# A nanobody at the strands of a plasmid stabilization protein

How can one binder satisfy both oily and charged side chains lying close together? On this plasmid stabilization protein from Flavobacteriales, strands bearing leucines and tyrosines run beside acidic residues. Covering the first kind releases ordered water, while burying the second costs energy unless a partner is supplied.

The target sequence: MGYKLQISEAADSDITHAIAYYEHIRKGLSIDFELCLEEGYADILRTPLGYQYRYEEVRVKFIRRFPFGIHYLVEGTDIYVLSVFHTSQNPKKWTNRLSSE

The starting nanobody: QVQLQESGGGLVQPGGSLRLSCAASGTTSGLRFMGWYRQAPGKERELVASIFGEDKLKYAESVEGRFTISRDNVKNTLYLQMNSLKPEDTAMYYCRDPVSGSWGQGTQVTVSS

Co-folded model of the target and the binder:
């Protein structure tokens, strides 16, 4: 009721790449990924200050079935999704993206 | 280590303008995720304006159309241009890096009468 979730351009790119990957592996698998991702967003909206992992003020929610985490910030009533990274990636990779790009 | 230093506050008459500055160092995201907050006496700290990414800007409804957040990546400085100031804008104004959770010391803005 108070929280709004916003997806960064970098996170949209992450999601697009993951969707393309799963679509290539098996037609329709990307739909399953999107549903699990949407469930992850819903979980974040229900308990925004909860987390499975945290570094600095960035929180990570791991989605079901797929090895991805939603990296987000909470500021007031806004939730900012910074990245959607494969679980094998360094949790702070999004900061290198901003610094090195 | 993140360090944030606000400046530009002061006493101003209703209808006046001020420009706040926040000199930043050590921020992990540069100035891509930054915000201005304020706290009036006896009230909780509230968001005034924020920058998210390239050009996604957010303003509290009470300041929309009057305040403008901006940044200068060369000087590593965040700004808040405050126009048409009102007595209810009187508060301590803070710069914030939400990634590290760091706050500046604050700069006082007082809109008299």
């Amino acid at each position: 009721m108070g929280y709004k979730l916003q997806i960064s351009e970098a996170a949209d790119s992450d999601i697009t790449h993951a969707i393309a990957y799963y679509e290539h592996i098996r037609k329709g698998l990307s739909i399953d990924f999107e549903l699990c991702l949407e469930e992850g967003y819903a979980d974040i909206l229900r308990t925004p200050l909860g987390y499975q992992y945290r570094y600095e003020e960035v929180r990570v929610k791991f989605i079901r079935r797929f090895p991805f985490g939603i990296h987000y910030l909470v500021e007031g009533t806004d939730i900012y999704v910074l990245s959607v990274f494969h679980t094998s990636q360094n949790p702070k990779k999004w900061t290198n993206r901003l610094s090195s790009e | 280590q993140v360090q944030l230093q606000e400046s530009g506050g002061g006493l101003v008459q209703p209808g006046g303008s001020l420009r706040l500055s926040c000199a930043a160092s050590g921020t992990t995201s540069g100035l891509r995720f930054m915000g201005w907050y304020r706290q009036a006496p006896g009230k909780e700290r509230e968001l005034v304006a924020s920058i998210f990414g390239e050009d996604k800007l957010k303003y509290a409804e009470s300041v929309e159309g009057r305040f403008t957040i901006s940044r200068d990546n060369v000087k590593n400085t965040l700004y808040l241009q405050m126009n048409s100031l009102k007595p209810e804008d009187t508060a301590m104004y803070y710069c914030r890096d939400p990634v590290s959770g760091s706050w500046g010391q604050g700069t006082q803005v007082t809109v008299s009468s």

All structures and changes in binding here come from computation, not experiment. Numbering runs sequentially along each chain, without an antibody scheme. Every swap is in the binder's recognition loops, CDR1 to CDR3, and every contact partner belongs to the target. Each variant is compared with the parent sequence, the best so far, and its swaps are dropped unless it becomes the parent.

## The rim near target E57 and L98

Problem: In CDR3, V99 hydrogen-bonds backbone to backbone with target E57 and rests on W94, while S100 grazes E56 and E57. Say we introduce V99H and S100N. Gain, loss, or no real change?

Solution: A predicted loss, with no reliable placement of the binder. Polar histidine may suit the spot less well than valine, though either swap could be responsible.

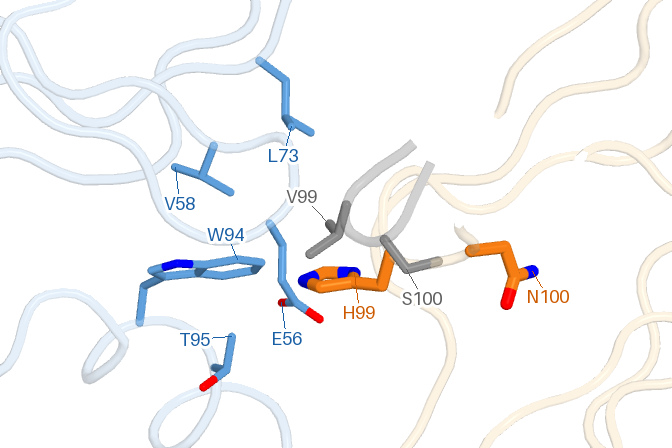
V99H and S100N laid onto the parent's pose near target E56 and W94, with old side chains gray, new ones orange and target residues blue. Only one of the repeated predictions is pictured each time, with dashes for its possible hydrogen bonds; the text counts only contacts that most of the models share.

Problem: In CDR1, T28 touches target T95 and makes a backbone hydrogen bond to S99, and S29 rests on L98. Do T28I and S29Y hurt binding?

Solution: No, they are predicted to help, and this variant becomes the parent sequence. I28 lies against target E56 and T95. Y29 covers L82 and L98 and hydrogen-bonds to Y55 and S83, plausibly because tyrosine combines a nonpolar ring with a far-reaching hydroxyl.

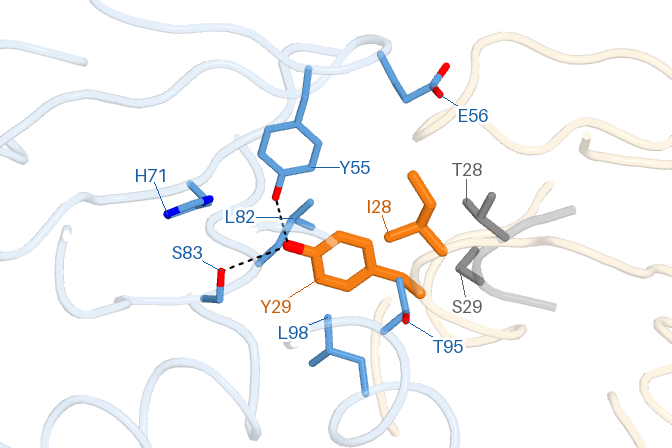
T28I and S29Y among target Y55, E56, L82, S83, T95 and L98.

Problem: With Y29 making those contacts, how would you describe the impact of Y29S alone?

Solution: Negative, the prediction says. Serine only brushes target L98 and loses both hydrogen bonds, so the tyrosine appears to contribute in its own right.

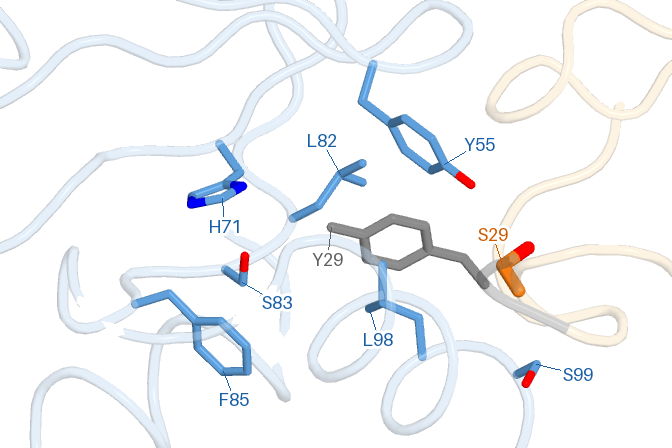
Y29S near target Y55, S83 and L98.

## The loops facing target E9, T95 and E75

Problem: R32 in CDR1 forms a salt bridge with target E9, and K56 in CDR2 hydrogen-bonds to the backbone of I7. Suppose R32M and K56G are present. Is this a poorer binder?

Solution: No, a better one in the model, and the new parent sequence. M32 settles on target L82, G56 makes no lasting contact, and binder F33 shifts onto L73 and E75. Nonpolar packing may outweigh the lost polar bonds, but the swaps cannot be credited separately.

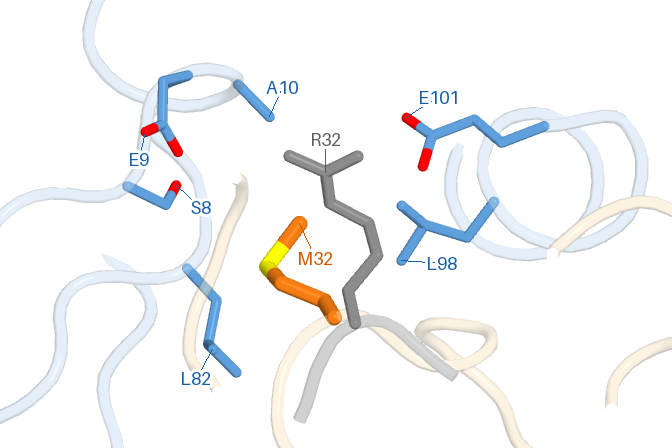
R32M near target S8, E9 and L82.

Problem: I28 lies against target E56 and T95, while G30 has no steady partner. With I28L and G30W, would the binder hold on more firmly?

Solution: No, far less firmly, as computed. The binder shifts: W30 reaches target W94, L28 loses contact, and Y29 gives up both hydrogen bonds. Accommodating tryptophan may pull the loop out of place.

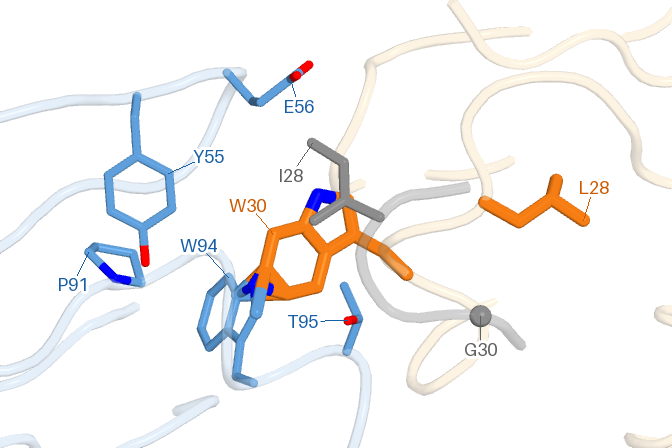
I28L and G30W near target W94 and T95, with the old binder laid onto the new pose.

Problem: P98 in CDR3 lightly touches target E57, L73 and E75. Say we introduce P98M. Gain, loss, or no real change?

Solution: A large predicted loss. M98 packs against target E75, but binder Y29 loses its hydrogen bonds. Proline's rigid ring may set a loop shape on which the rest of the interface depends.

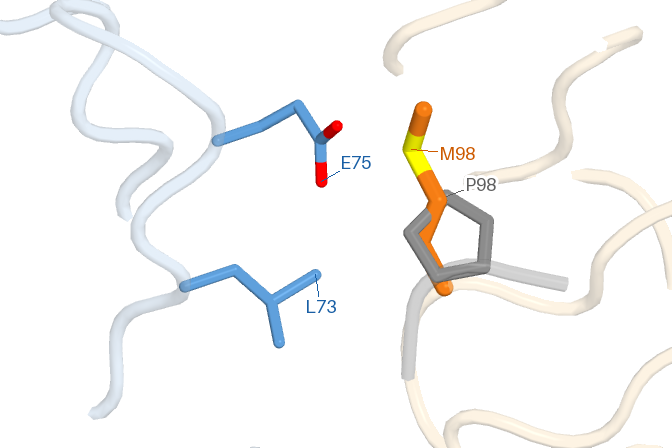
P98M beside target L73 and E75.

Problem: D55 in CDR2 makes a backbone hydrogen bond to target E9, whose negative charge lies near its own. P98 still skims E57, L73 and E75. Do D55A and P98E hurt binding?

Solution: Yes, severely in the prediction, and the pose becomes uncertain. Alanine should relieve a repulsion, but glutamate removes proline's constraint and may bring a new repulsion with target E75.

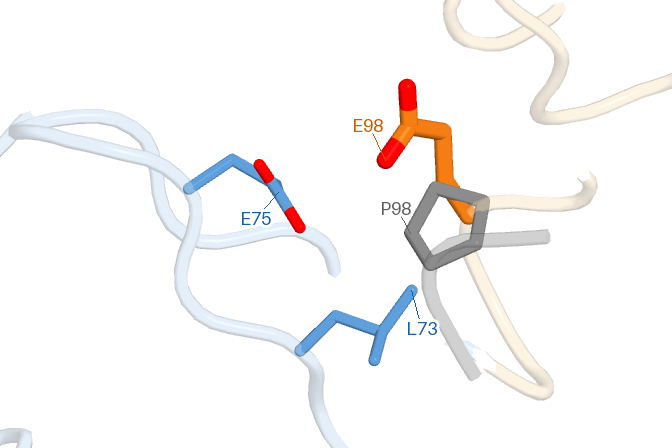
P98E beside target L73 and E75.

Problem: E54 in CDR2 lies against target E9 and makes a backbone hydrogen bond to it. What is the impact of E54R?

Solution: Positive, by prediction, and this variant becomes the parent sequence. R54 keeps both contacts. No salt bridge appears, so the likely benefit is a more general one: positive charge replaces negative beside an acidic residue.

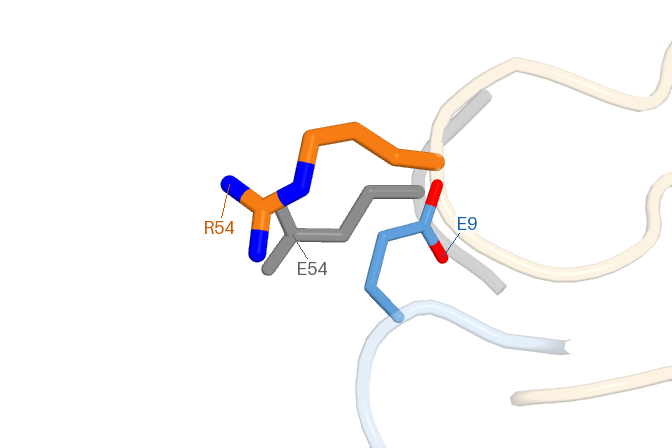
E54R beside target E9.

## The surface around target Y55 and E57

Problem: P98 skirts target E57, L73 and E75, and V99 pairs with the backbone of E57. Suppose P98M and V99N are present. Is this a poorer binder?

Solution: Yes, a much poorer one is predicted, without a dependable pose. P98M was already costly alone, so this says little about asparagine.

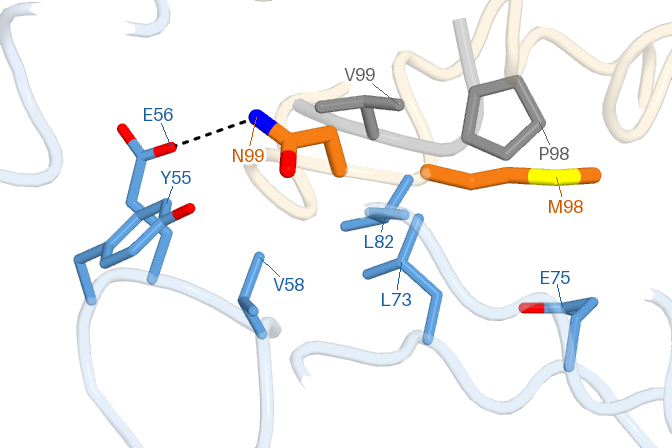
P98M and V99N near target E56, L73 and E75.

Problem: I28 contacts target Y55, E56 and T95. Y29 packs against Y55, L82 and S83, hydrogen-bonding to Y55 and S83. With I28T and Y29S, would the binder hold on more firmly?

Solution: No, far less firmly in the model, which cannot settle on a placement. The smaller starting residues presumably leave this patch poorly covered.

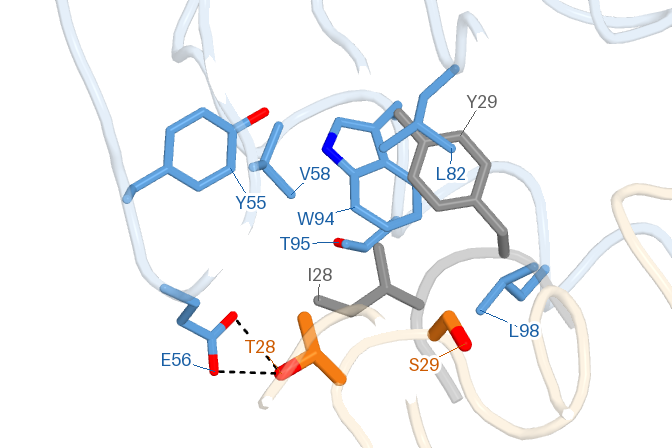
I28T and Y29S near target Y55, L82 and T95.

Problem: Y29 retains those contacts, and S100 grazes target E56 and E57. Say we introduce Y29K and S100V. Gain, loss, or no real change?

Solution: A large computed loss, with the pose in doubt. Lysine has reach but no flat ring to lay on target L82. The valine's share is unknown.

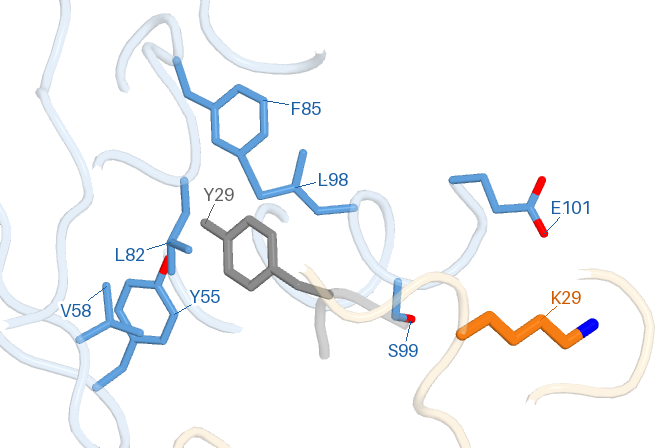
Y29K laid onto the parent's pose near target Y55 and L82.

Problem: Y29 bonds to target Y55 and S83, while G53 in CDR2 just brushes E9. Do Y29R and G53H hurt binding?

Solution: Yes, they are predicted to hurt greatly, leaving no trustworthy pose. Arginine may put charge on a largely nonpolar patch, and histidine may crowd the space glycine leaves.

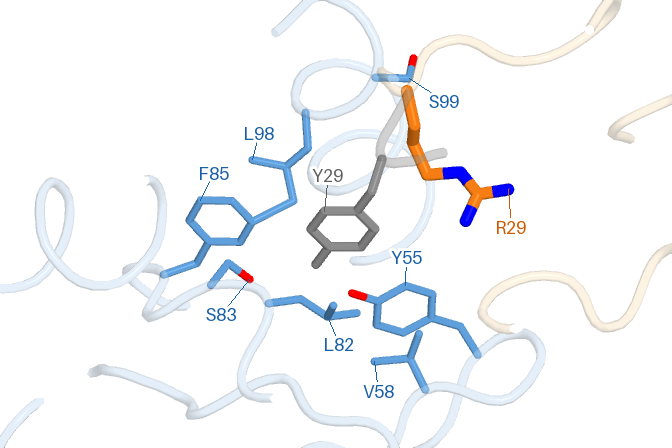
Y29R laid onto the parent's pose near target Y55, L82 and S83.

Problem: R54 packs and bonds with target E9, and P98 lies lightly on E57, L73 and E75. How would you describe the impact of R54E with P98F?

Solution: Strongly negative, most likely, with no convincing pose computed. R54E undoes an earlier gain, and losing proline probably adds to the damage.

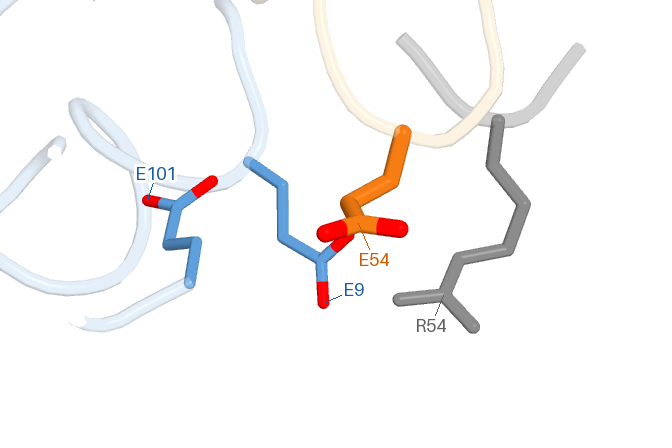
R54E near target E9 and E101.

## The aromatic residues over target Y80

Problem: F33 in CDR1 covers target L73, E75 and Y80. Suppose F33N is present. Is this a poorer binder?

Solution: Yes, far poorer as modelled, and its placement is unresolved. Small, polar asparagine probably cannot replace the ring's broad contact with these strands.

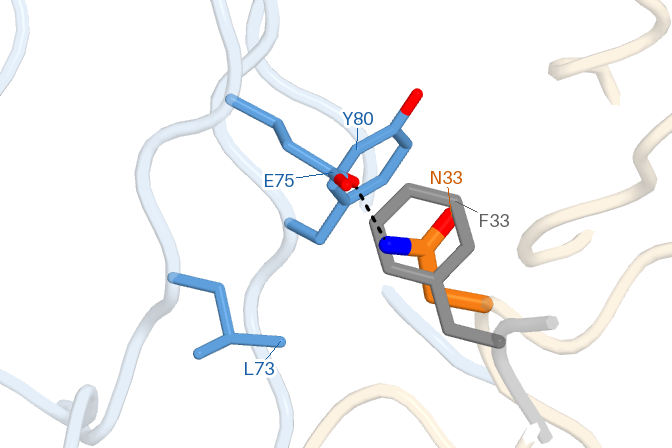
F33N facing target L73, E75 and Y80.

Problem: F52 in CDR2 spans target Q6, I7, S8 and Y80, while G101 in CDR3 grazes E57. With F52I and G101F, would the binder hold on more firmly?

Solution: No, the predicted hold is much weaker and the pose unclear. Either losing a flat ring at 52 or adding bulk at 101 could explain it.

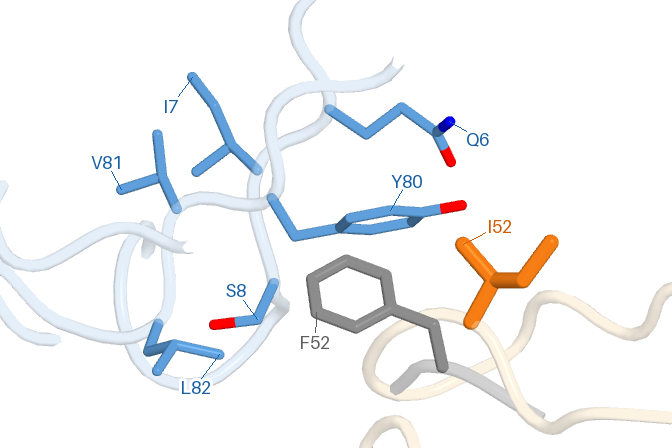
F52I laid onto the parent's pose near target Q6, I7, S8 and Y80.

Problem: I28 touches target Y55, E56 and T95, and F33 covers L73, E75 and Y80. Say we introduce I28L and F33Y. Gain, loss, or no real change?

Solution: No real change is predicted, so the parent sequence stays. L28 keeps target Y55 and T95, and Y33 keeps the phenylalanine's partners. Leucine's acceptance here points toward G30W as the trouble in the earlier pairing.

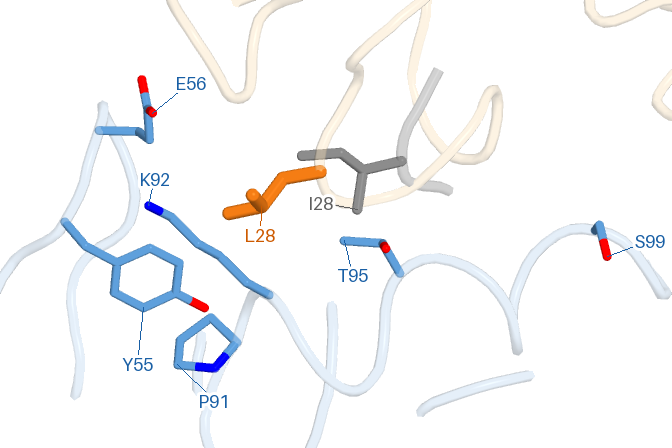
I28L near target Y55, E56 and T95.

## The edges beside target E57 and E9

Problem: V99 pairs with the backbone of target E57, and S100 skims E56 and E57. Do V99K and S100H hurt binding?

Solution: Yes, the computed loss is large, and no pose stands out. Nearby acids evidently do not guarantee a welcome for lysine. Branched valine may help keep the backbone extended for pairing, though histidine could also interfere.

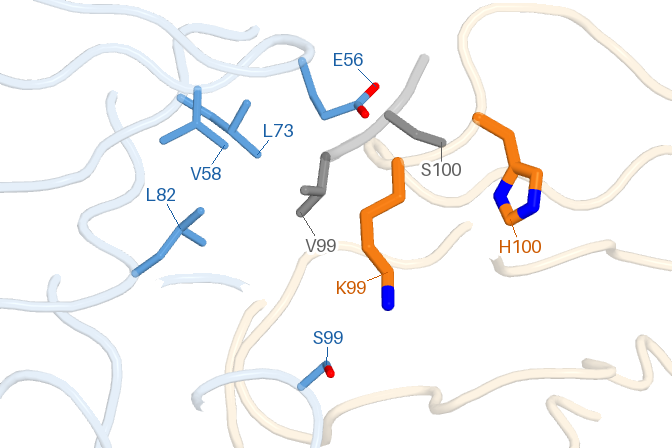
V99K and S100H laid onto the parent's pose near target E56, V58 and L73.

Problem: R54 rests on target E9 and makes a backbone hydrogen bond to it. What is the impact of R54G?

Solution: Strongly negative, in the prediction. G54 makes no stable contact, and binder M32 slips off target L82. Both glutamate and arginine held E9, so a long side chain may help position this backbone, whatever its charge.

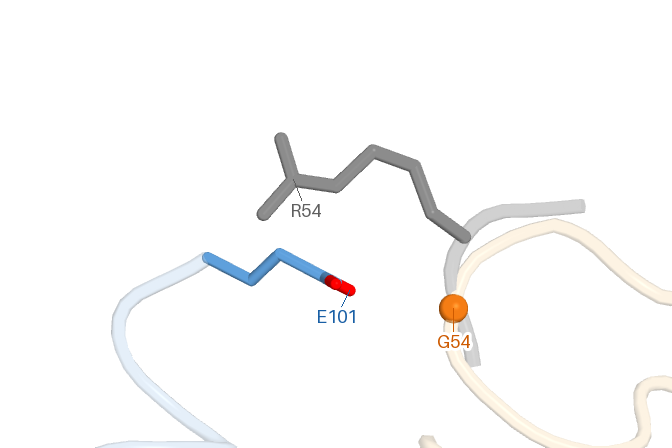
R54G near target E101, with the old binder laid onto the new pose.

Problem: I28 lies against target Y55, E56 and T95, and G101 brushes E57. Suppose I28A and G101E are present. Is this a poorer binder?

Solution: Yes, much poorer by computation, with no secure placement. Alanine may surrender packing and glutamate may repel target E57, but their effects are not separated.

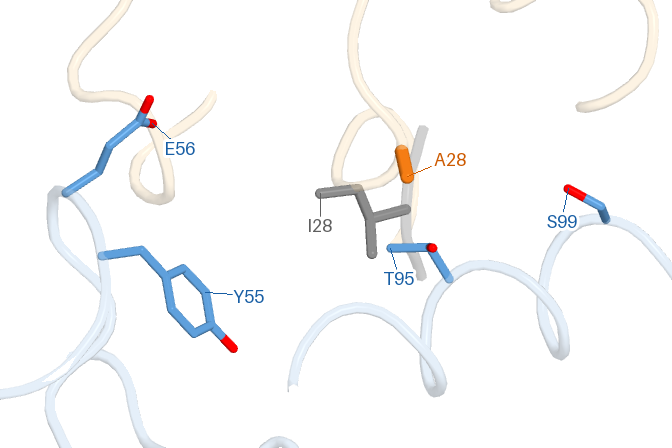
I28A near target Y55, E56 and T95.

## The whole interface

The best design carries T28I, S29Y, R32M, E54R and K56G. It is predicted to bind far better than the starting nanobody, with moderate confidence in the modelled interface.

Its sequence: QVQLQESGGGLVQPGGSLRLSCAASGTIYGLMFMGWYRQAPGKERELVASIFGRDGLKYAESVEGRFTISRDNVKNTLYLQMNSLKPEDTAMYYCRDPVSGSWGQGTQVTVSS

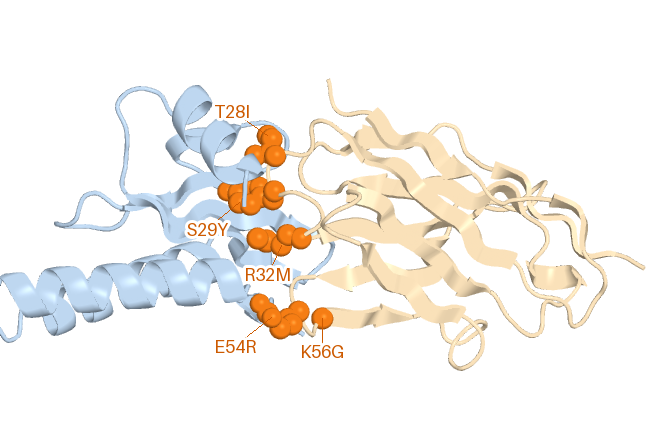
The final complex, with the target pale blue, the binder pale orange and the changed side chains as orange spheres.

So what does this target want? The predictions favor tyrosine at binder position 29, packing on target L82 and hydrogen-bonding to Y55 and S83, next to isoleucine or leucine at 28. They favor an aromatic ring at 33 over target L73, E75 and Y80. Binder M32 on target L82 and F52 along Q6 to S8 extend this cover, though neither was tested alone.

Around that core, the predictions favor arginine at 54 beside target E9, proline at 98, and an undisturbed V99 pairing with the backbone of E57. Binder K58 and R96, never varied, form salt bridges with target D78 and E75.

The predictions argue against shrinking 29, 33 or 54 and against replacing P98. Less certainly, since the evidence comes from paired swaps, they also discourage charge at 29, polar residues at 99, and larger side chains in place of glycines 30, 53 and 101.